Designing a minibinder against a Leptolyngbya boryana protein

The surface this binder covers is a patch of helices and loops where leucine, phenylalanine, methionine and proline lie among acidic side chains. It belongs to the uncharacterized 14.6 kDa protein in the sodA1 3' region of Leptolyngbya boryana.

Target sequence: MQTLAQMDILVVDDDPDTRDLLRFMLEDEGAIVTVAPNAKEALSLLERELPKLLVSDVAMPEMDGFELIGRVRELPKGETLPAIALTAYAREEDRQAALRSGFNDYLTKPVDPLELIRLVQQYCLAFPPDA

The binder has 81 residues and meets the target with two helices.

Starting sequence: STVRITVRFEGDDPEQLRQAVEWILRIARRLGLDVEVRVEGDTVTIEVRGLSPRQATAIAAYVRLIARELGLEVRVEVETD

Computed backbone of the complex, before any changes:
């Protein structure tokens, strides 16, 4: 089943296991997945071309996900890019912090890949690929 | 060719062991993989069969993530069938 066909998705996480898992699960649904191991590499990719969806870890060394999303929202057309945060914290205040920083939604770690797929599909249905 | 993964979780909290098993069963069933679970005291052994190499990489990564989050000891063995 290819519910994410033609969807360019950027996954940013400094943990190689998370990158491997999420790439596989999303590609298995038909997505075109690019991975970045840190926020600086992610920004380099984003400045060249925006994906349809950004999935980013929050807790990253040097530049964290809150700083990353702030920079993304300043890019041309970056203010409307759907973005999902990956966070270790499940409390309501952590959700509010992610939304205030510019993310549209969040998931707690360890990431349940089936819940990630459902959430990604939800945002892709709101912004289908060009025909 | 297909791959077989044998996962062995060890821990003294039965609820964490049960949770790890549940998460692996959910993803394995989604992918249509054969799974066998054995419980022996504080050790749970899960064998997943029929994986492609890419599925094996993903399952091994998820197993390691689960073990780290739940504080379980884990051993992962990967064999080509």
């Amino acid at each position: 089943m290819q519910t994410l066909a033609q969807m360019d998705i950027l996954v940013v996480d400094d943990d190689p296991d998370t990158r491997d898992l999420l790439r596989f699960m999303l590609e298995d649904e038909g997505a075109i997945v690019t991975v970045a191991p840190n926020a600086k590499e992610a920004l380099s990719l984003l400045e060249r071309e925006l994906p349809k969806l950004l999935v980013s870890d929050v807790a990253m060394p040097e530049m964290d996900g809150f700083e990353l999303i702030g920079r993304v929202r300043e890019l041309p057309k970056g203010e409307t890019l759907p973005a999902i945060a990956l966070t270790a914290y499940a409390r309501e205040e952590d959700r509010q912090a992610a939304l205030r920083s510019g993310f549209n939604d969040y998931l707690t770690k360890p990431v349940d890949p089936l819940e990630l797929i459902r959430l990604v599909q939800q945002y892709c249905l709101a912004f289908p690929p060009d025909a | 060719s297909t791959v077989r993964i044998t996962v062995r979780f060890e821990g003294d909290d039965p609820e964490q062991l049960r949770q790890a098993v549940e998460w692996i069963l959910r993803i394995a069933r989604r992918l249509g993989l054969d799974v066998e679970v054995r419980v022996e005291g504080d050790t749970v052994t899960i064998e997943v069969r029929g994986l492609s190499p890419r599925q094996a990489t993903a399952i091994a990564a998820y197993v390691r993530l689960i073990a780290r989050e739940l504080g379980l000891e884990v051993r992962v063995e990967v064999e080509t069938d």

Nothing here has been tested at the bench: structures and effects on binding are all computed predictions. Replacements are always in the binder.

1. What happens with R to I at position 26, in the first helix? The variant ranks far lower and is dropped. Arginine forms a salt bridge with target D112 and lies against L114, whereas isoleucine finds no lasting contact. The binder shifts and loses its salt bridges to target E27 and E29, suggesting that R26 helps hold the whole pose.

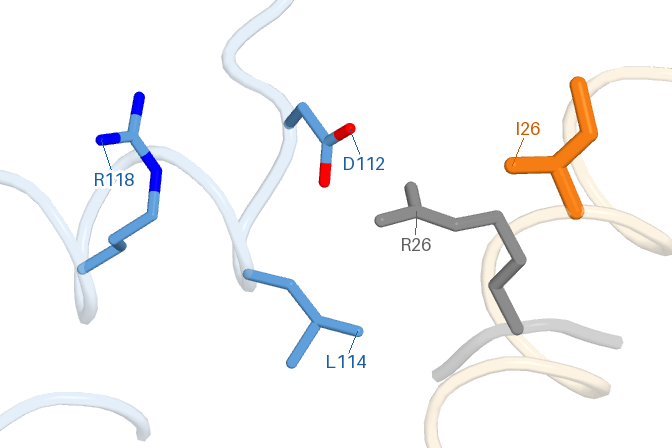
R to I at position 26, with the old side chain gray, the new one orange, and target D112, L114 and R118 blue. Here and below, any dashes link polar atoms that lie close in one sampled model; some don't hold up in repeat predictions, and the text doesn't count them.

2. How about L to F at position 31 with L to I at position 65? This pair ranks higher and becomes the best design so far. In the first helix, F31 keeps target F24 and reaches M25; in the second, I65 adds target T18 to D17 and L21. Broader packing probably helps, though either replacement could be responsible.

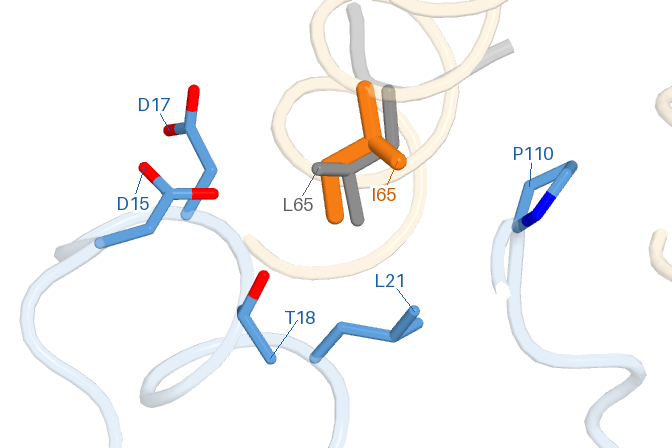
L to I at position 65, near target D17, T18 and L21.

3. What follows from F to V at position 31 and T to K at position 57? The design ranks far lower, so neither is kept. Valine touches target L114 instead of F24 and M25, and lysine gives up threonine's contact with target D20. Salt bridges to target E27 and E29 also disappear. Valine may be too short to reach F24, but its effect is not isolated.

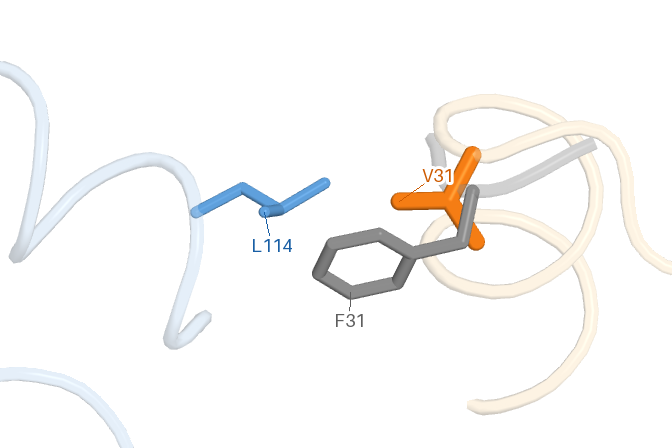
F to V at position 31 beside target L114, with the old binder laid onto the new pose.

4. Suppose we combine W to N at position 23, R to F at position 54, Q to I at position 55 and I to L at position 65? This variant ranks far lower and is set aside. Beforehand, W23 rests on target P110 and D112, R54 and Q55 cover target F24, R54 pairs with target E27, and I65 meets target D17, T18 and L21. Afterward the binder cannot be placed reliably, so there are no new contacts to explain the fall.

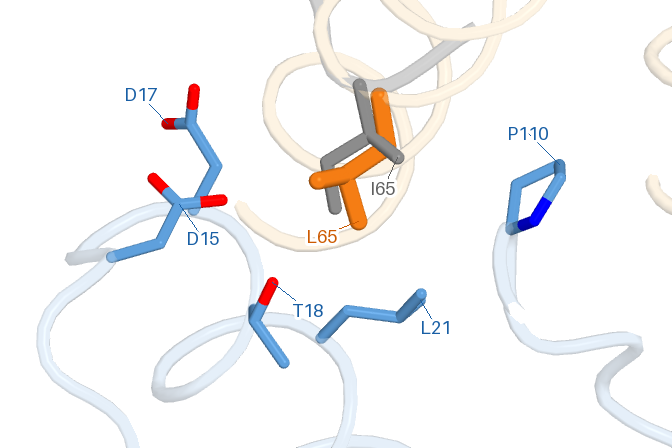
I to L at position 65, near target D17, T18 and L21.

5. What of F to L at position 31, T to K at position 57, E to Y at position 69 and L to F at position 70? Together they rank higher, and all four carry forward. L31 keeps target F24, while binder I27 picks up target M25. K57 only grazes target D20, and position 70 stays off the interface. Y69, like the glutamate before it, lies on target P110, now joined by binder I66. An aromatic ring plausibly suits proline better, although the credit cannot be divided here.

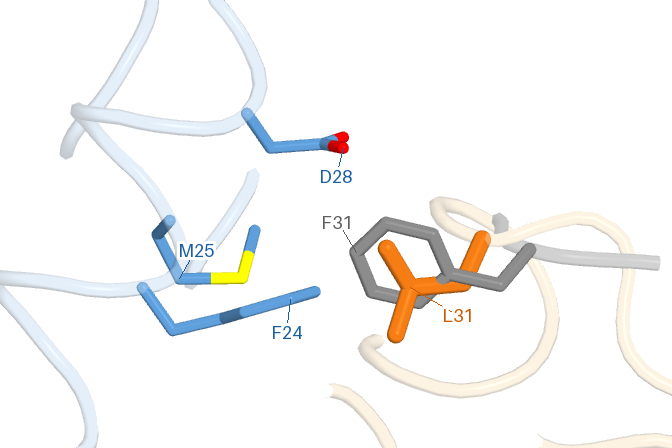
F to L at position 31, with target F24, M25 and D28.

6. Where do I to A at position 27 and K to H at position 57 leave the design? It ranks lower, and both are discarded. Alanine loses isoleucine's packing against target M25 and P113, and binder L31 comes away from target F24. Histidine gains a hydrogen bond to target D20, which seemingly cannot make up for the lost nonpolar contact.

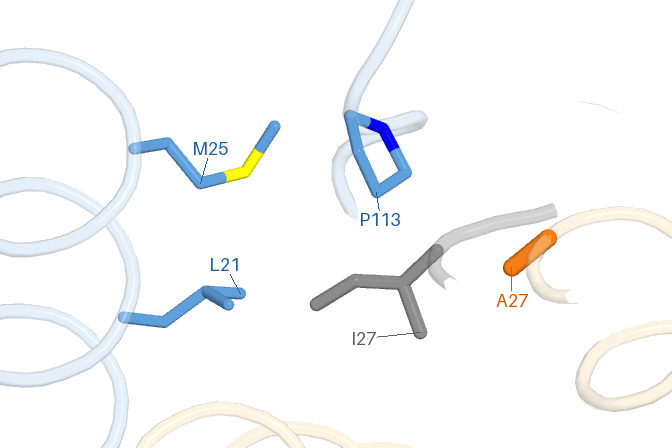
I to A at position 27, with target L21, M25 and P113.

7. How do Y in place of L at position 31 and L in place of F at position 70 fare? They rank slightly lower and are not kept. Tyrosine reaches beyond target F24 to M25 and D28, while position 70 still makes no steady contact. Elsewhere, binder K57 gains a salt bridge to target D20, but W23 and I27 leave target P110 and P113, respectively. Gains on one side may be offset on the other.

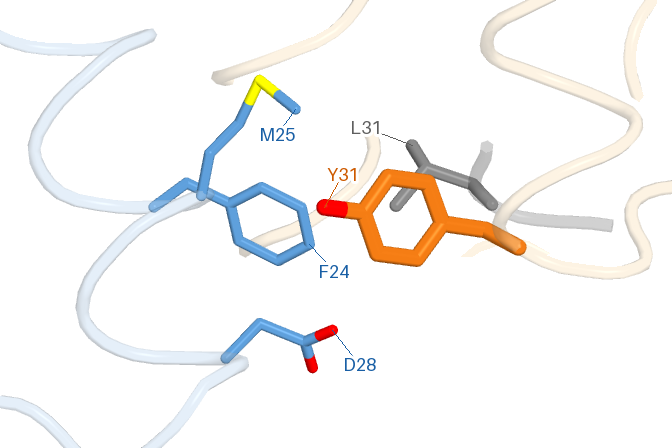
L to Y at position 31, with target F24, M25 and D28.

8. What about V to I at position 63 with F to L at position 70? The rank is about the same, so the best design so far stands. Neither second-helix position engages the target before or after, and the contact changes elsewhere have little net effect.

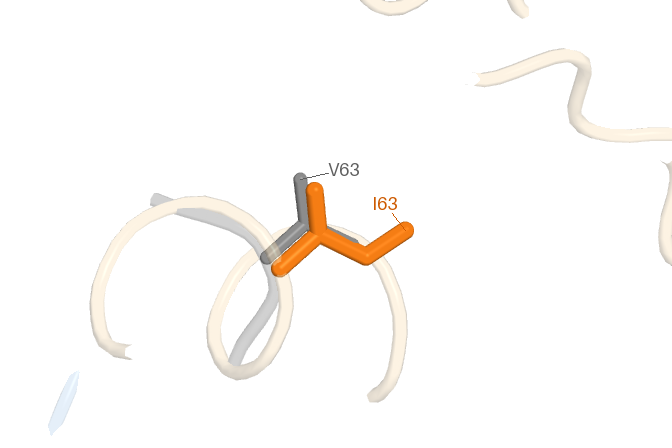
V to I at position 63, with no target residue close enough to draw.

9. And R to E at position 29 with F to L at position 70? Ranking slightly higher, this becomes the best design so far. Neither position holds a target contact, old or new, and binder W23, Y62 and I66 lose contacts with target D112, V111 and P110, respectively. The contacts do not explain this small gain.

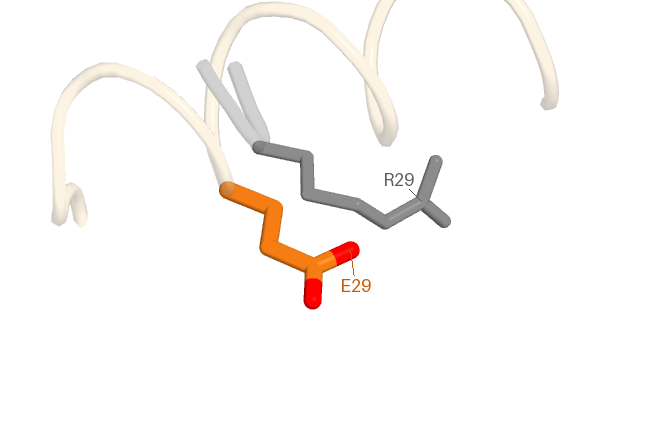
R to E at position 29, with no target residue close enough to draw.

10. What comes of E to R at position 29 and R to F at position 30? The variant ranks about level and is not adopted. Binder position 29 remains out of contact. R30 forms a salt bridge with target E29 and touches L114, while F30 lies against target P113, L114 and I117. Nonpolar packing may roughly repay the lost charge pair.

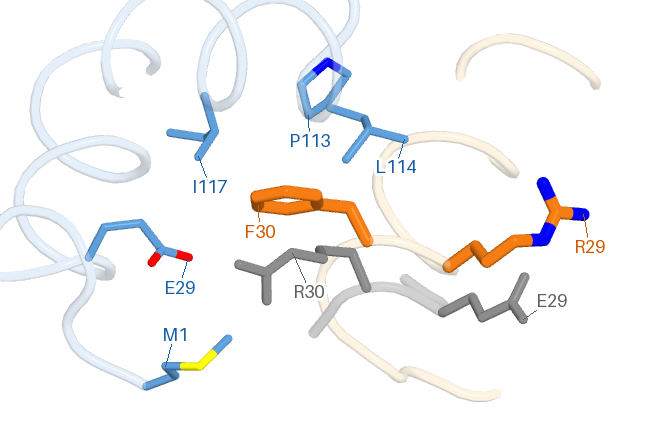
R to F at position 30 and E to R at position 29, with target E29, P113, L114 and I117.

11. How does the design respond to Q to Y at position 19 and E to R at position 29? It ranks lower, and both are left behind. These first-helix positions have no steady hold on the target in either form. Binder W23 and R26 even gain packing on target D112, so the contacts leave the drop unexplained.

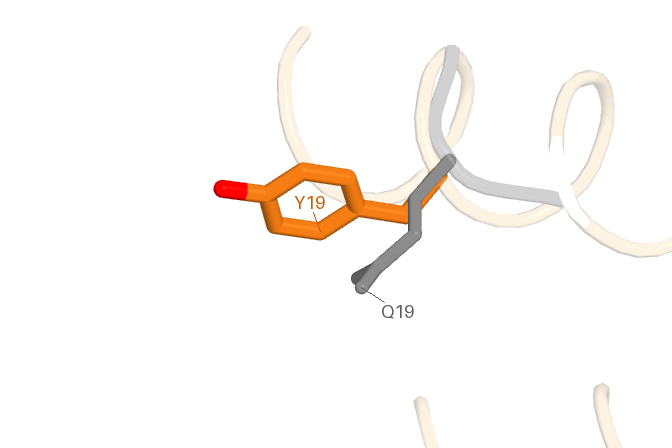
Q to Y at position 19, with no target residue close enough to draw.

12. What if I to M at position 24 accompanies E to R at position 29? The rank hardly moves, and the best design so far stays. Neither position contacts the target directly, before or after. Binder R30 leaves target L114 for M25 and gains a salt bridge with D28, apparently a fairly even exchange.

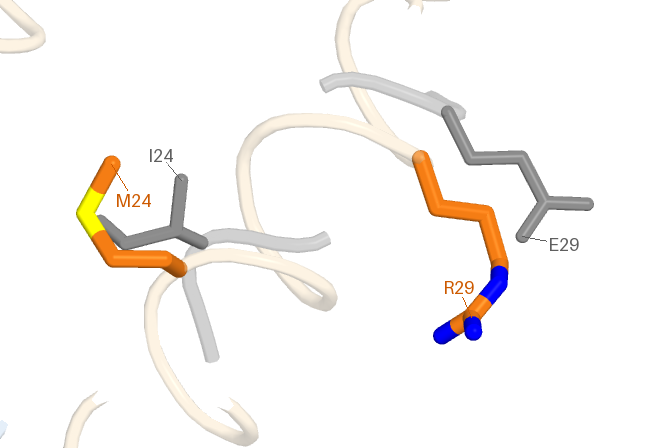
I to M at position 24 and E to R at position 29, with no target residue close enough to draw.

13. What does Y to V at position 69 do alone? It ranks lower, so tyrosine stays. Both side chains touch target P110, but a broad ring probably covers proline better than a short, branched side chain does. This supports the idea that Y69 contributes to the gain in variant 5.

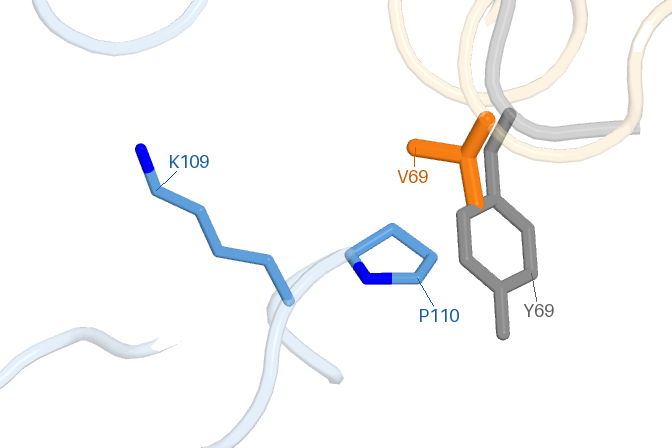
Y to V at position 69, with target K109 and P110.

14. Where do E to T at position 47 and Y to W at position 62 land? They rank about the same and are not carried forward. Position 47, on a strand, has no target partner either way. Tryptophan keeps tyrosine's contacts with target L21 and P113 and adds V111 and D112, so a larger ring seems to fit without clear benefit.

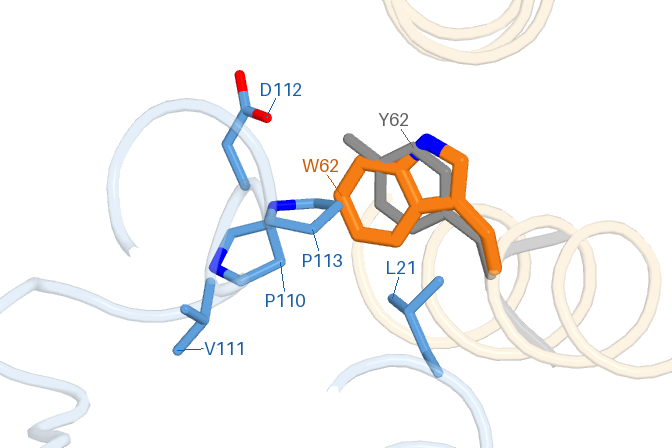
Y to W at position 62, with target L21, V111, D112 and P113.

The best design overall is variant 9, which ranks far higher than the start and has a confidently predicted interface. It carries R to E at position 29, T to K at position 57, L to I at position 65 and E to Y at position 69.

Final sequence: STVRITVRFEGDDPEQLRQAVEWILRIAERLGLDVEVRVEGDTVTIEVRGLSPRQAKAIAAYVRIIARYLGLEVRVEVETD

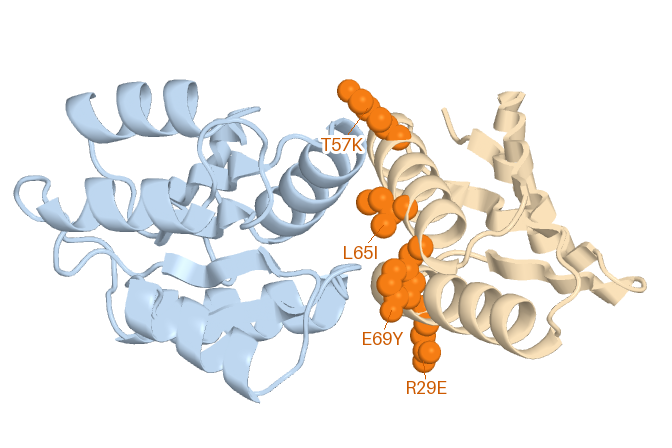
The final complex, with the target pale blue, the binder pale orange and side chains that differ from the start as orange spheres.

So what does this target want? The predictions favor nonpolar packing bordered by arginines. In the first helix, that means W23 on target P110, isoleucine at 27 on target M25, and leucine or phenylalanine at 31 on target F24. In the second, it means an aromatic ring at 62 against target L21 and P113, isoleucine at 65 by target T18 and L21, and tyrosine at 69 on target P110. Binder R26 pairs with target D112, R54 with target E27, and R64 and R68, which are never varied, with target D17. Position 30 appears to accept arginine or phenylalanine.

The clearest things to avoid, each tested alone, are isoleucine at 26 and valine at 69. Combined replacements also caution against small side chains at 27 or 31, and against changing W23, R54, Q55 and I65 together. Extra contacts do not by themselves bring better predicted binding.